# Nanobody substitutions against a helical protein face

A phenylalanine lies among leucines, amides and acidic side chains on a helical face of the target, a Bacilli protein annotated as a branched-chain amino acid ABC transporter substrate-binding protein. The sequence used may be one domain of it.

Target sequence: MAVIDLDQIDAIGVEDKKLKLLIIDYLDWEYEDMHLDVLQEKINNYLVYLEDKQYIKDYGDNFEKKIIDIHFQHGVSENGLKFLNVLSSQLNDTDIFINIHLPEE

Starting nanobody (VHH): QLQLVESGGGLVQAGGSMRLSCAASRNLYVAITGWHRQAPGKQRELVAKIVRTTTDYADSVKGRFTISRDNTKNTVYLQMNSLKVEDTAVYYCAADLYFGGEWYWGQGTQVTVSS

Modelled complex:
Amino acid sequence: MAVIDLDQIDAIGVEDKKLKLLIIDYLDWEYEDMHLDVLQEKINNYLVYLEDKQYIKDYGDNFEKKIIDIHFQHGVSENGLKFLNVLSSQLNDTDIFINIHLPEE
Amino acid sequence: QLQLVESGGGLVQAGGSMRLSCAASRNLYVAITGWHRQAPGKQRELVAKIVRTTTDYADSVKGRFTISRDNTKNTVYLQMNSLKVEDTAVYYCAADLYFGGEWYWGQGTQVTVSS
Repeated sequence: MAVIDLDQIDAIGVEDKKLKLLIIDYLDWEYEDMHLDVLQEKINNYLVYLEDKQYIKDYGDNFEKKIIDIHFQHGVSENGLKFLNVLSSQLNDTDIFINIHLPEE
Repeated sequence: QLQLVESGGGLVQAGGSMRLSCAASRNLYVAITGWHRQAPGKQRELVAKIVRTTTDYADSVKGRFTISRDNTKNTVYLQMNSLKVEDTAVYYCAADLYFGGEWYWGQGTQVTVSS
């Protein structure tokens, strides 16, 4: 599953009292507006899942942090980074964090 | 594609109340979502916006208007109280999905406040 599968979580797991949710973003940035639209909707759905506490039935609620790990196969455009930075600052009052992972150099 | 559909406008006497609704085709929880208005011969102006849990209002409507959201219905509301003739305008629902300043717009709904 990947970023274009808007109604699904690509992967979810637990690590050291952290609930980790994965987004696999294999899209390039040639069609930036469409890419941002898809990414925004995917992240928005993850945040609703977390804030509605839908994870509790399967994973419990013993977490210090909830982390959305986004793996970008083709890097992140300048506007993509701006979007993610603004979004992260809006989450500063929460235990939810967004991490970006780029391909190995 | 995002679709925004406004409803709830109409004619109301000054001092009255009215509630506008904006139904979205998808969840907009983290998008900037809000209401703009345009009076005849004037530029469109922001009235109220909501992002996640944070709200913001134009000075001209503070204390009289309240923006709220129902995520189960993908709907954003504008409750307008103590309406004044100068509130007469077409009210537009709008969303900025990724903070780029490019807004998706509804068709607008007319609000007319009579004295």

All structures here are computed, and every effect on binding comes from calculation rather than experiment. Numbering is sequential along each chain and follows no antibody scheme. Each variant carries binder substitutions made on the incumbent, the best design so far, which is initially the starting nanobody.

## 1. Y29K + E102N

Y29K + E102N ranks worse than the starting design. In CDR1, Y29 rests against target E51 and hydrogen-bonds to it, while E102 in CDR3 sits near the like-charged target D33. Both substitutions look electrostatically reasonable, but the variant cannot be placed reliably, and their effects cannot be separated.

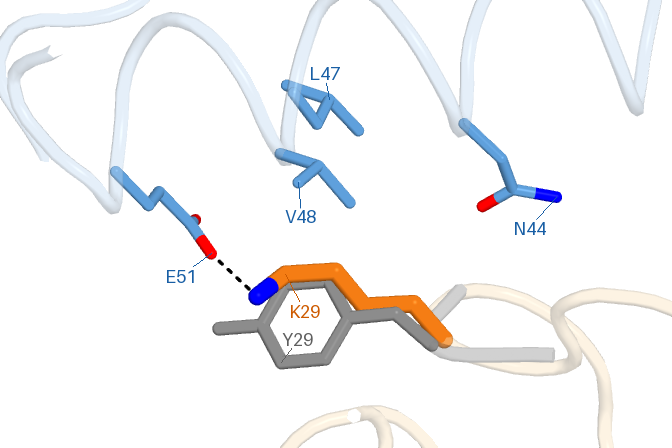
Y29K beside target N44, L47, V48 and E51, with the old side chain gray, the new one orange and target residues blue. Throughout, dashed lines are the polar contacts of just the one model drawn; the text follows the consensus of the predictions, so the two can differ.

## 2. R26Y + V51H

R26Y + V51H comes out far behind in the prediction. R26 in CDR1 forms salt bridges with target D37 and E41 and a hydrogen bond to Q40, whereas V51 in CDR2 only grazes target Q90. The new contacts are uncertain. Losing the positive charge is a plausible cause, though the histidine may contribute.

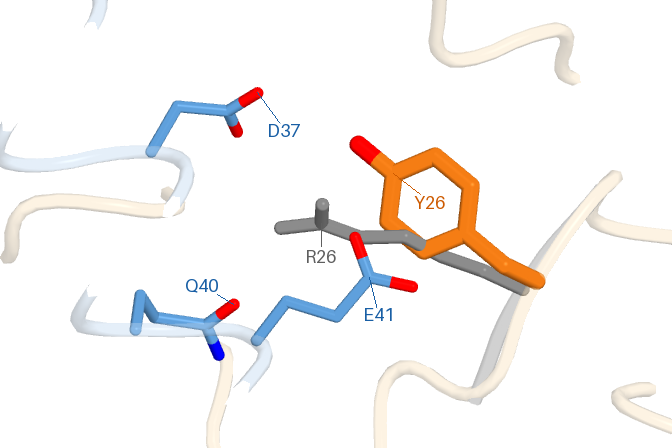
R26Y near target D37, Q40 and E41, with the variant overlaid on the incumbent's pose.

## 3. Y29L + R52V

With Y29L + R52V, the design ranks worse. R52 in CDR2 pairs with target E51 and D93 and hydrogen-bonds to the Q90 backbone, and binder Y29 also bonds to E51. No dependable arrangement emerges for the variant, but neither aliphatic replacement could make those polar side-chain interactions.

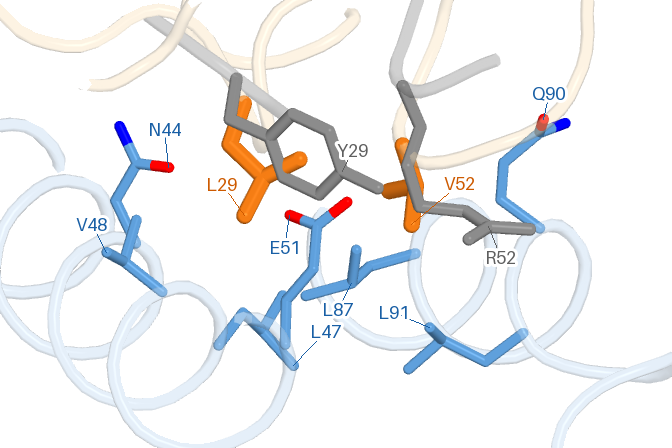
Y29L + R52V among target N44, L47, E51, Q90 and L91.

## 4. R26H

R26H alone ranks far worse, and its position on the target is unresolved. Histidine is shorter than arginine and mostly neutral. Together with the tyrosine result, this suggests that the acidic patch at target D37 and E41 favors a long, positively charged side chain.

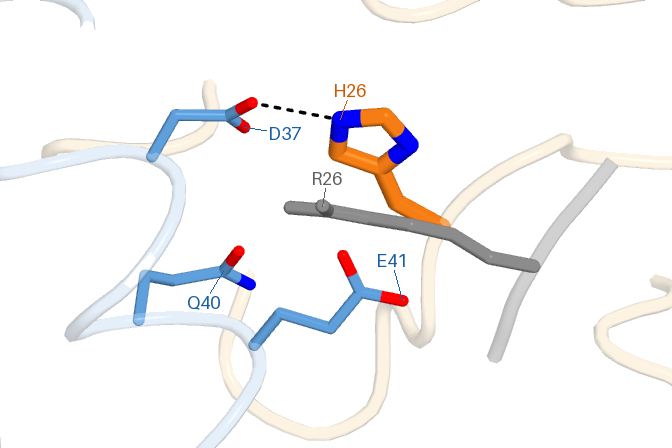
R26H facing target D37, Q40 and E41.

## 5. F99G

F99G puts the design far behind in the prediction. The CDR3 phenylalanine lies against target F83, V86, L87 and Q90, a largely nonpolar patch. Glycine removes the ring and may loosen the loop, either of which could explain why the model finds no convincing fit.

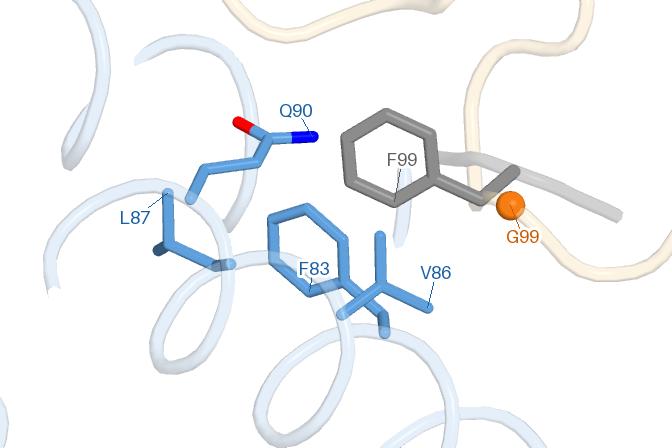
F99G over target F83, V86, L87 and Q90.

## 6. Y98L

Y98L ranks worse than the incumbent. Y98 in CDR3 contacts target L36 and F83, while the leucine's contacts cannot be assigned with confidence. Hydrophobicity alone seems insufficient here, and a broad, flat ring may cover the surface better.

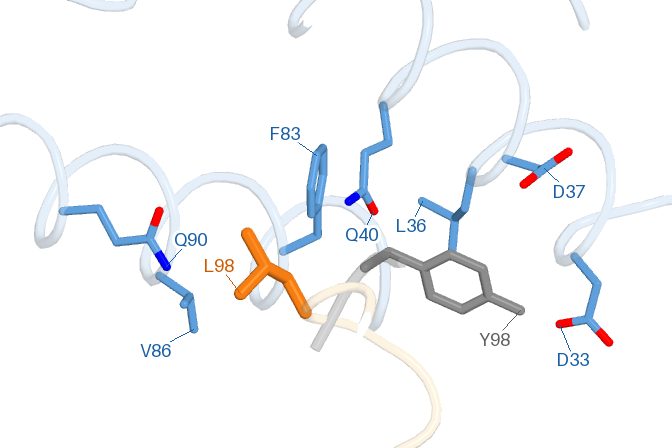
Y98L with target L36, D37, Q40 and F83 nearby.

## 7. Y29N + Y98E

The pair Y29N + Y98E comes out far behind in the prediction. It removes the rings that meet target E51 and the L36/F83 patch, and leaves the docking uncertain. The new glutamate might also be repelled by target D33 and D37, although neither substitution is isolated.

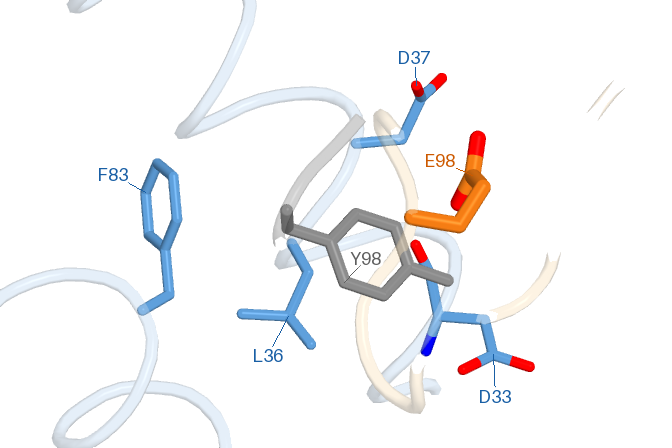
Y98E near target D33, L36, D37 and F83, superimposed on the incumbent's pose.

## 8. Y29H

On its own, Y29H ranks worse. Histidine is aromatic and can hydrogen-bond, but it may be too short to reproduce the tyrosine's bond to target E51. Without a trustworthy model of the complex, that remains an inference.

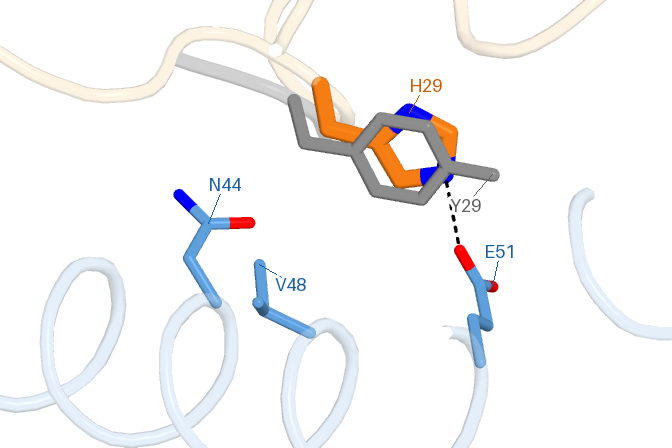
Y29H next to target N44, V48 and E51.

## 9. N27S + Y98N

N27S + Y98N ranks far worse. N27 in CDR1 hydrogen-bonds to target N44, and serine shortens its reach. Asparagine at binder position 98 offers little nonpolar surface for target L36 and F83. Either loss could matter, and the variant has no well-defined placement to help distinguish them.

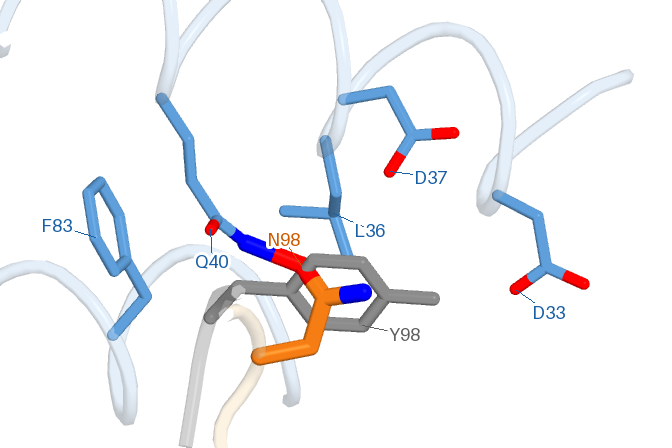
Y98N alongside target D33, L36, D37, Q40 and F83.

## 10. G100F

G100F comes out ahead in the prediction and becomes the incumbent. The CDR3 glycine has no lasting contact, whereas phenylalanine settles against target L36, N79, K82 and F83. Elsewhere, binder Y29 gains contact with target L47, while binder R26 loses its salt bridge to E41. Wider coverage of the hydrophobic patch probably outweighs the polar losses.

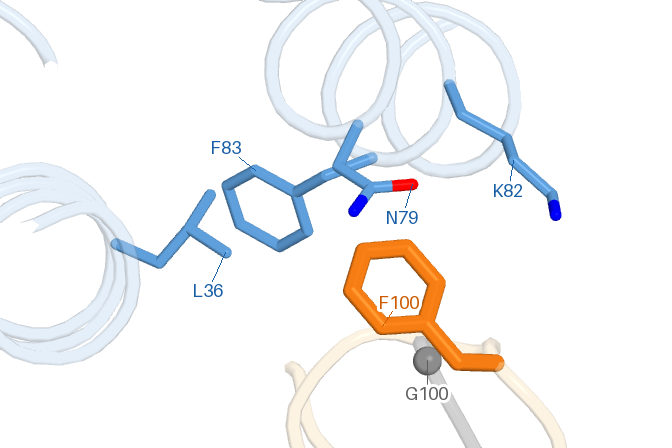
G100F beside target L36, N79, K82 and F83.

## 11. Y29V

Against the new incumbent, Y29V ranks worse. Tyrosine spans target N44, L47, V48 and E51 and hydrogen-bonds to E51. Valine reaches only N44, through packing and a backbone hydrogen bond. The small, branched side chain apparently cannot cover this stretch of helix.

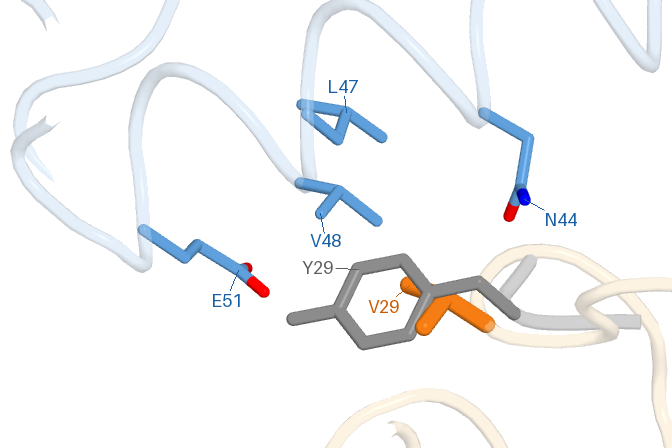
Y29V along target N44, L47, V48 and E51.

## 12. T53R + Y98F

T53R + Y98F ranks far better, and both substitutions carry forward. T53 in CDR2 has no steady partner, but arginine lies against target E51 and hydrogen-bonds to its backbone. Binder F98 retains the tyrosine's packing with target L36, D37, Q40 and F83, giving up a hydrogen bond to the D37 backbone. The gain could reflect a cation beside an acidic surface, a less polar ring in the hydrophobic patch, or both.

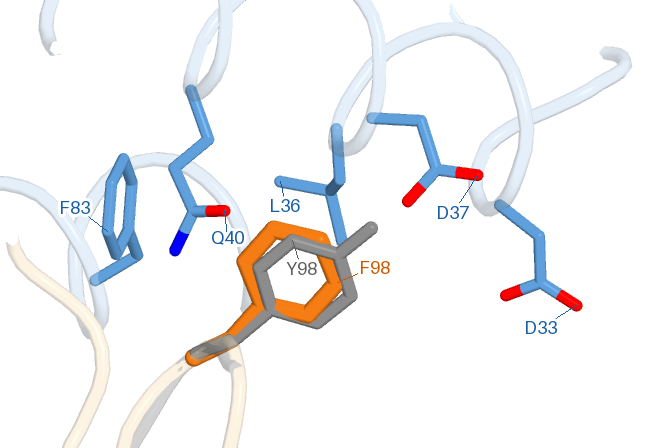
Y98F amid target D33, L36, D37, Q40 and F83.

## 13. F98K + F99W

F98K + F99W falls far behind in the prediction. Lysine forms a salt bridge with target D37 but loses Q40 and F83. Tryptophan keeps target V86 and Q90 while losing F83 and L87. Further salt bridges appear at binder R26, R52 and R53, which suggests that added charge pairing does not compensate for poorer packing around target F83.

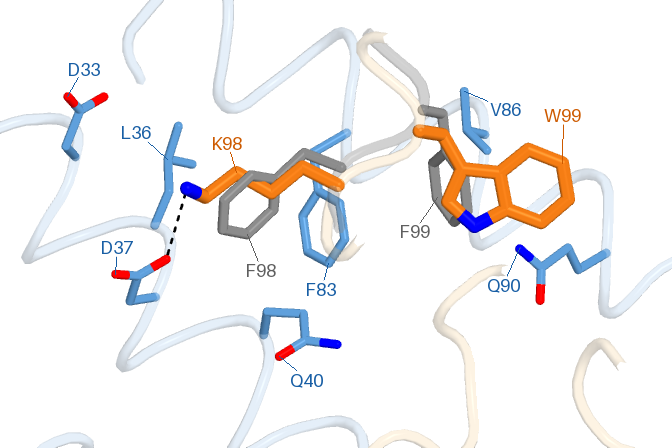
F98K + F99W with target L36, D37, F83, V86 and Q90.

## 14. R52Y + R53H

The CDR2 pair R52Y + R53H ranks far worse. Tyrosine contacts target L47 and L91, but lacks the arginine's salt bridge to E51 and its bond to the Q90 backbone. Histidine hydrogen-bonds to target E51 without the earlier packing. Removing positive charge from this acidic edge is a likely cost, though each position's share is unknown.

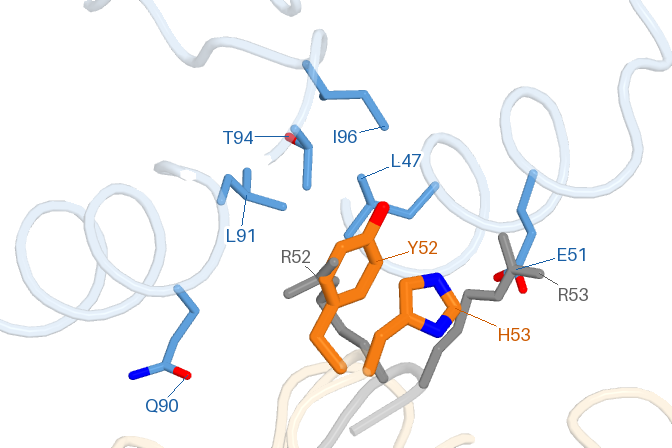
R52Y + R53H near target L47, E51, Q90 and L91.

## 15. R53G + L97I

With R53G + L97I, the design comes out far behind in the prediction. Glycine gives up the arginine's hold on target E51. In CDR3, isoleucine packs against target Q40 in place of a backbone hydrogen bond, and binder V30 loses contact with Q40 and F83. The missing arginine offers a simple explanation, but this variant does not isolate it.

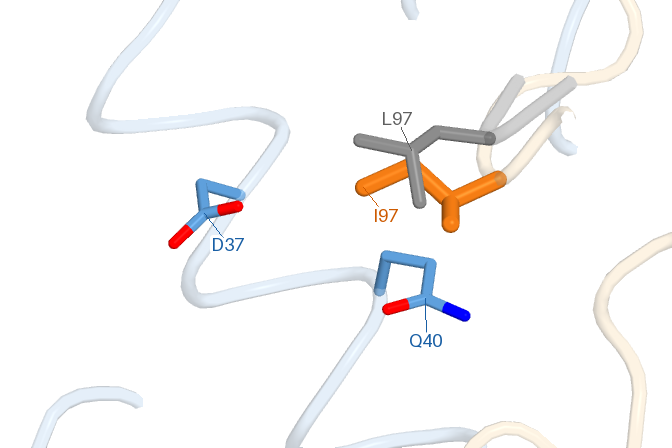
L97I beside target D37 and Q40.

## 16. V30A + L97I

V30A + L97I ranks better and takes over as the incumbent. V30 in CDR1 touches target Q40, N44, F83 and L87. Alanine sheds that packing, keeps the backbone hydrogen bond to N44 and adds another to Q90. Binder I97 only brushes target Q40 and F83, without the leucine's backbone bond to Q40.

Nearby, binder N27 shifts its backbone hydrogen bond from target N44 to Q40, and binder Y29 gains one to N44. A smaller residue may let CDR1 seat more favorably, but the mixed gains and losses do not fully explain the result.

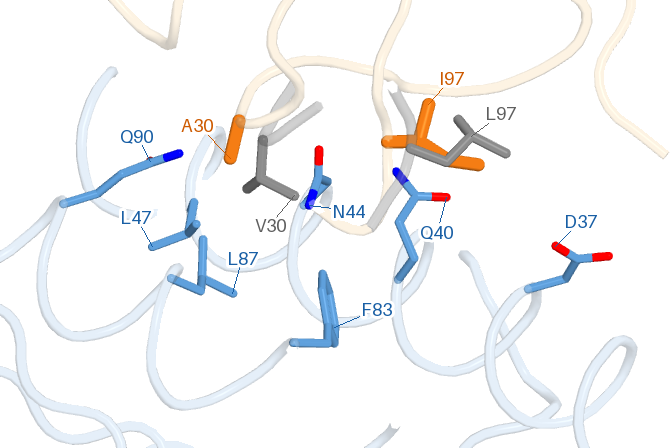
V30A + L97I among target Q40, N44, F83, L87 and Q90.

## 17. Y29F + A30V

Y29F + A30V ranks far worse. Phenylalanine still contacts target L47, V48 and E51, but has no hydroxyl to bond with E51. The restored valine meets target N44, L47 and L87, and the backbone bond to Q90 disappears. Both missing hydrogen bonds may matter, so the loss cannot be assigned to the hydroxyl alone.

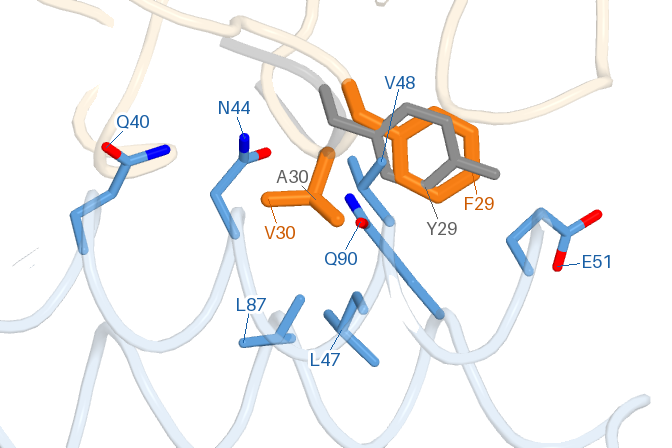
Y29F + A30V facing target N44, L47, V48, E51, L87 and Q90.

## 18. A30F

A30F comes out far behind in the prediction. The ring reaches target L47 and L91, but the alanine's backbone hydrogen bonds to N44 and Q90 are lost, as is the bond between binder N27 and target Q40. Bulk here probably displaces CDR1 from its polar partners.

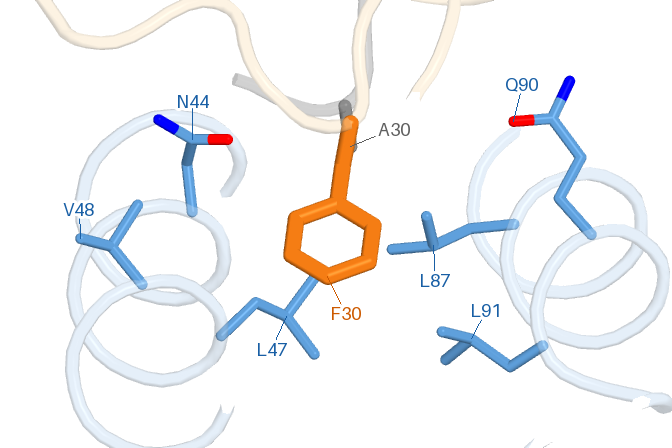
A30F next to target N44, L47, Q90 and L91.

## The resulting design

Variant 16 is the best overall, carrying V30A + T53R + L97I + Y98F + G100F. It ranks far better than the starting nanobody, and its interface is predicted with confidence.

Final sequence: QLQLVESGGGLVQAGGSMRLSCAASRNLYAAITGWHRQAPGKQRELVAKIVRRTTDYADSVKGRFTISRDNTKNTVYLQMNSLKVEDTAVYYCAADIFFFGEWYWGQGTQVTVSS

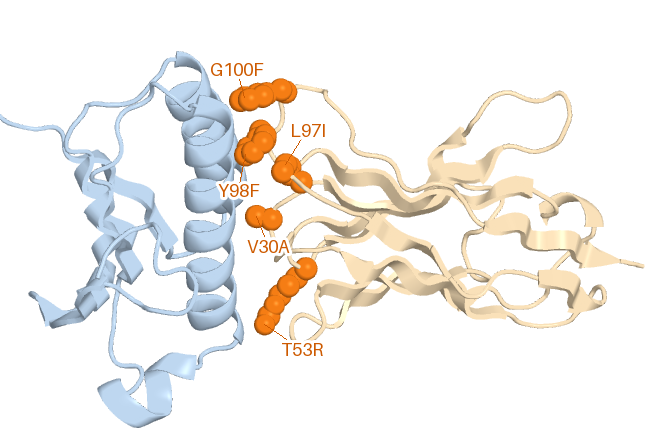
The whole final complex, with the target pale blue, the binder pale orange and side chains that differ from the start as orange spheres.

## What this target wants from a binder

The predictions favor an aromatic CDR3 gathered around target F83. Phenylalanines at binder positions 98, 99 and 100 all touch it, extending respectively to target L36, to V86 and L87, and to N79 and K82. Single substitutions support a ring at each position, while the preference for phenylalanine over tyrosine at 98 is not isolated.

At the acidic edges, they favor arginine. In the final model, binder R26 pairs with target D37, binder R52 with target E51, and binder R53 with target D52. Along the helix bearing target N44, they favor tyrosine at binder position 29, which combines broad packing with a hydrogen bond to E51. A small residue at 30 appears to leave room for backbone hydrogen bonds, though alanine's gain is seen only alongside I97.

The changes to avoid, by these predictions, are removing the arginines, replacing Y29, crowding position 30, and trading the CDR3 rings for small or polar side chains, even where a new salt bridge results.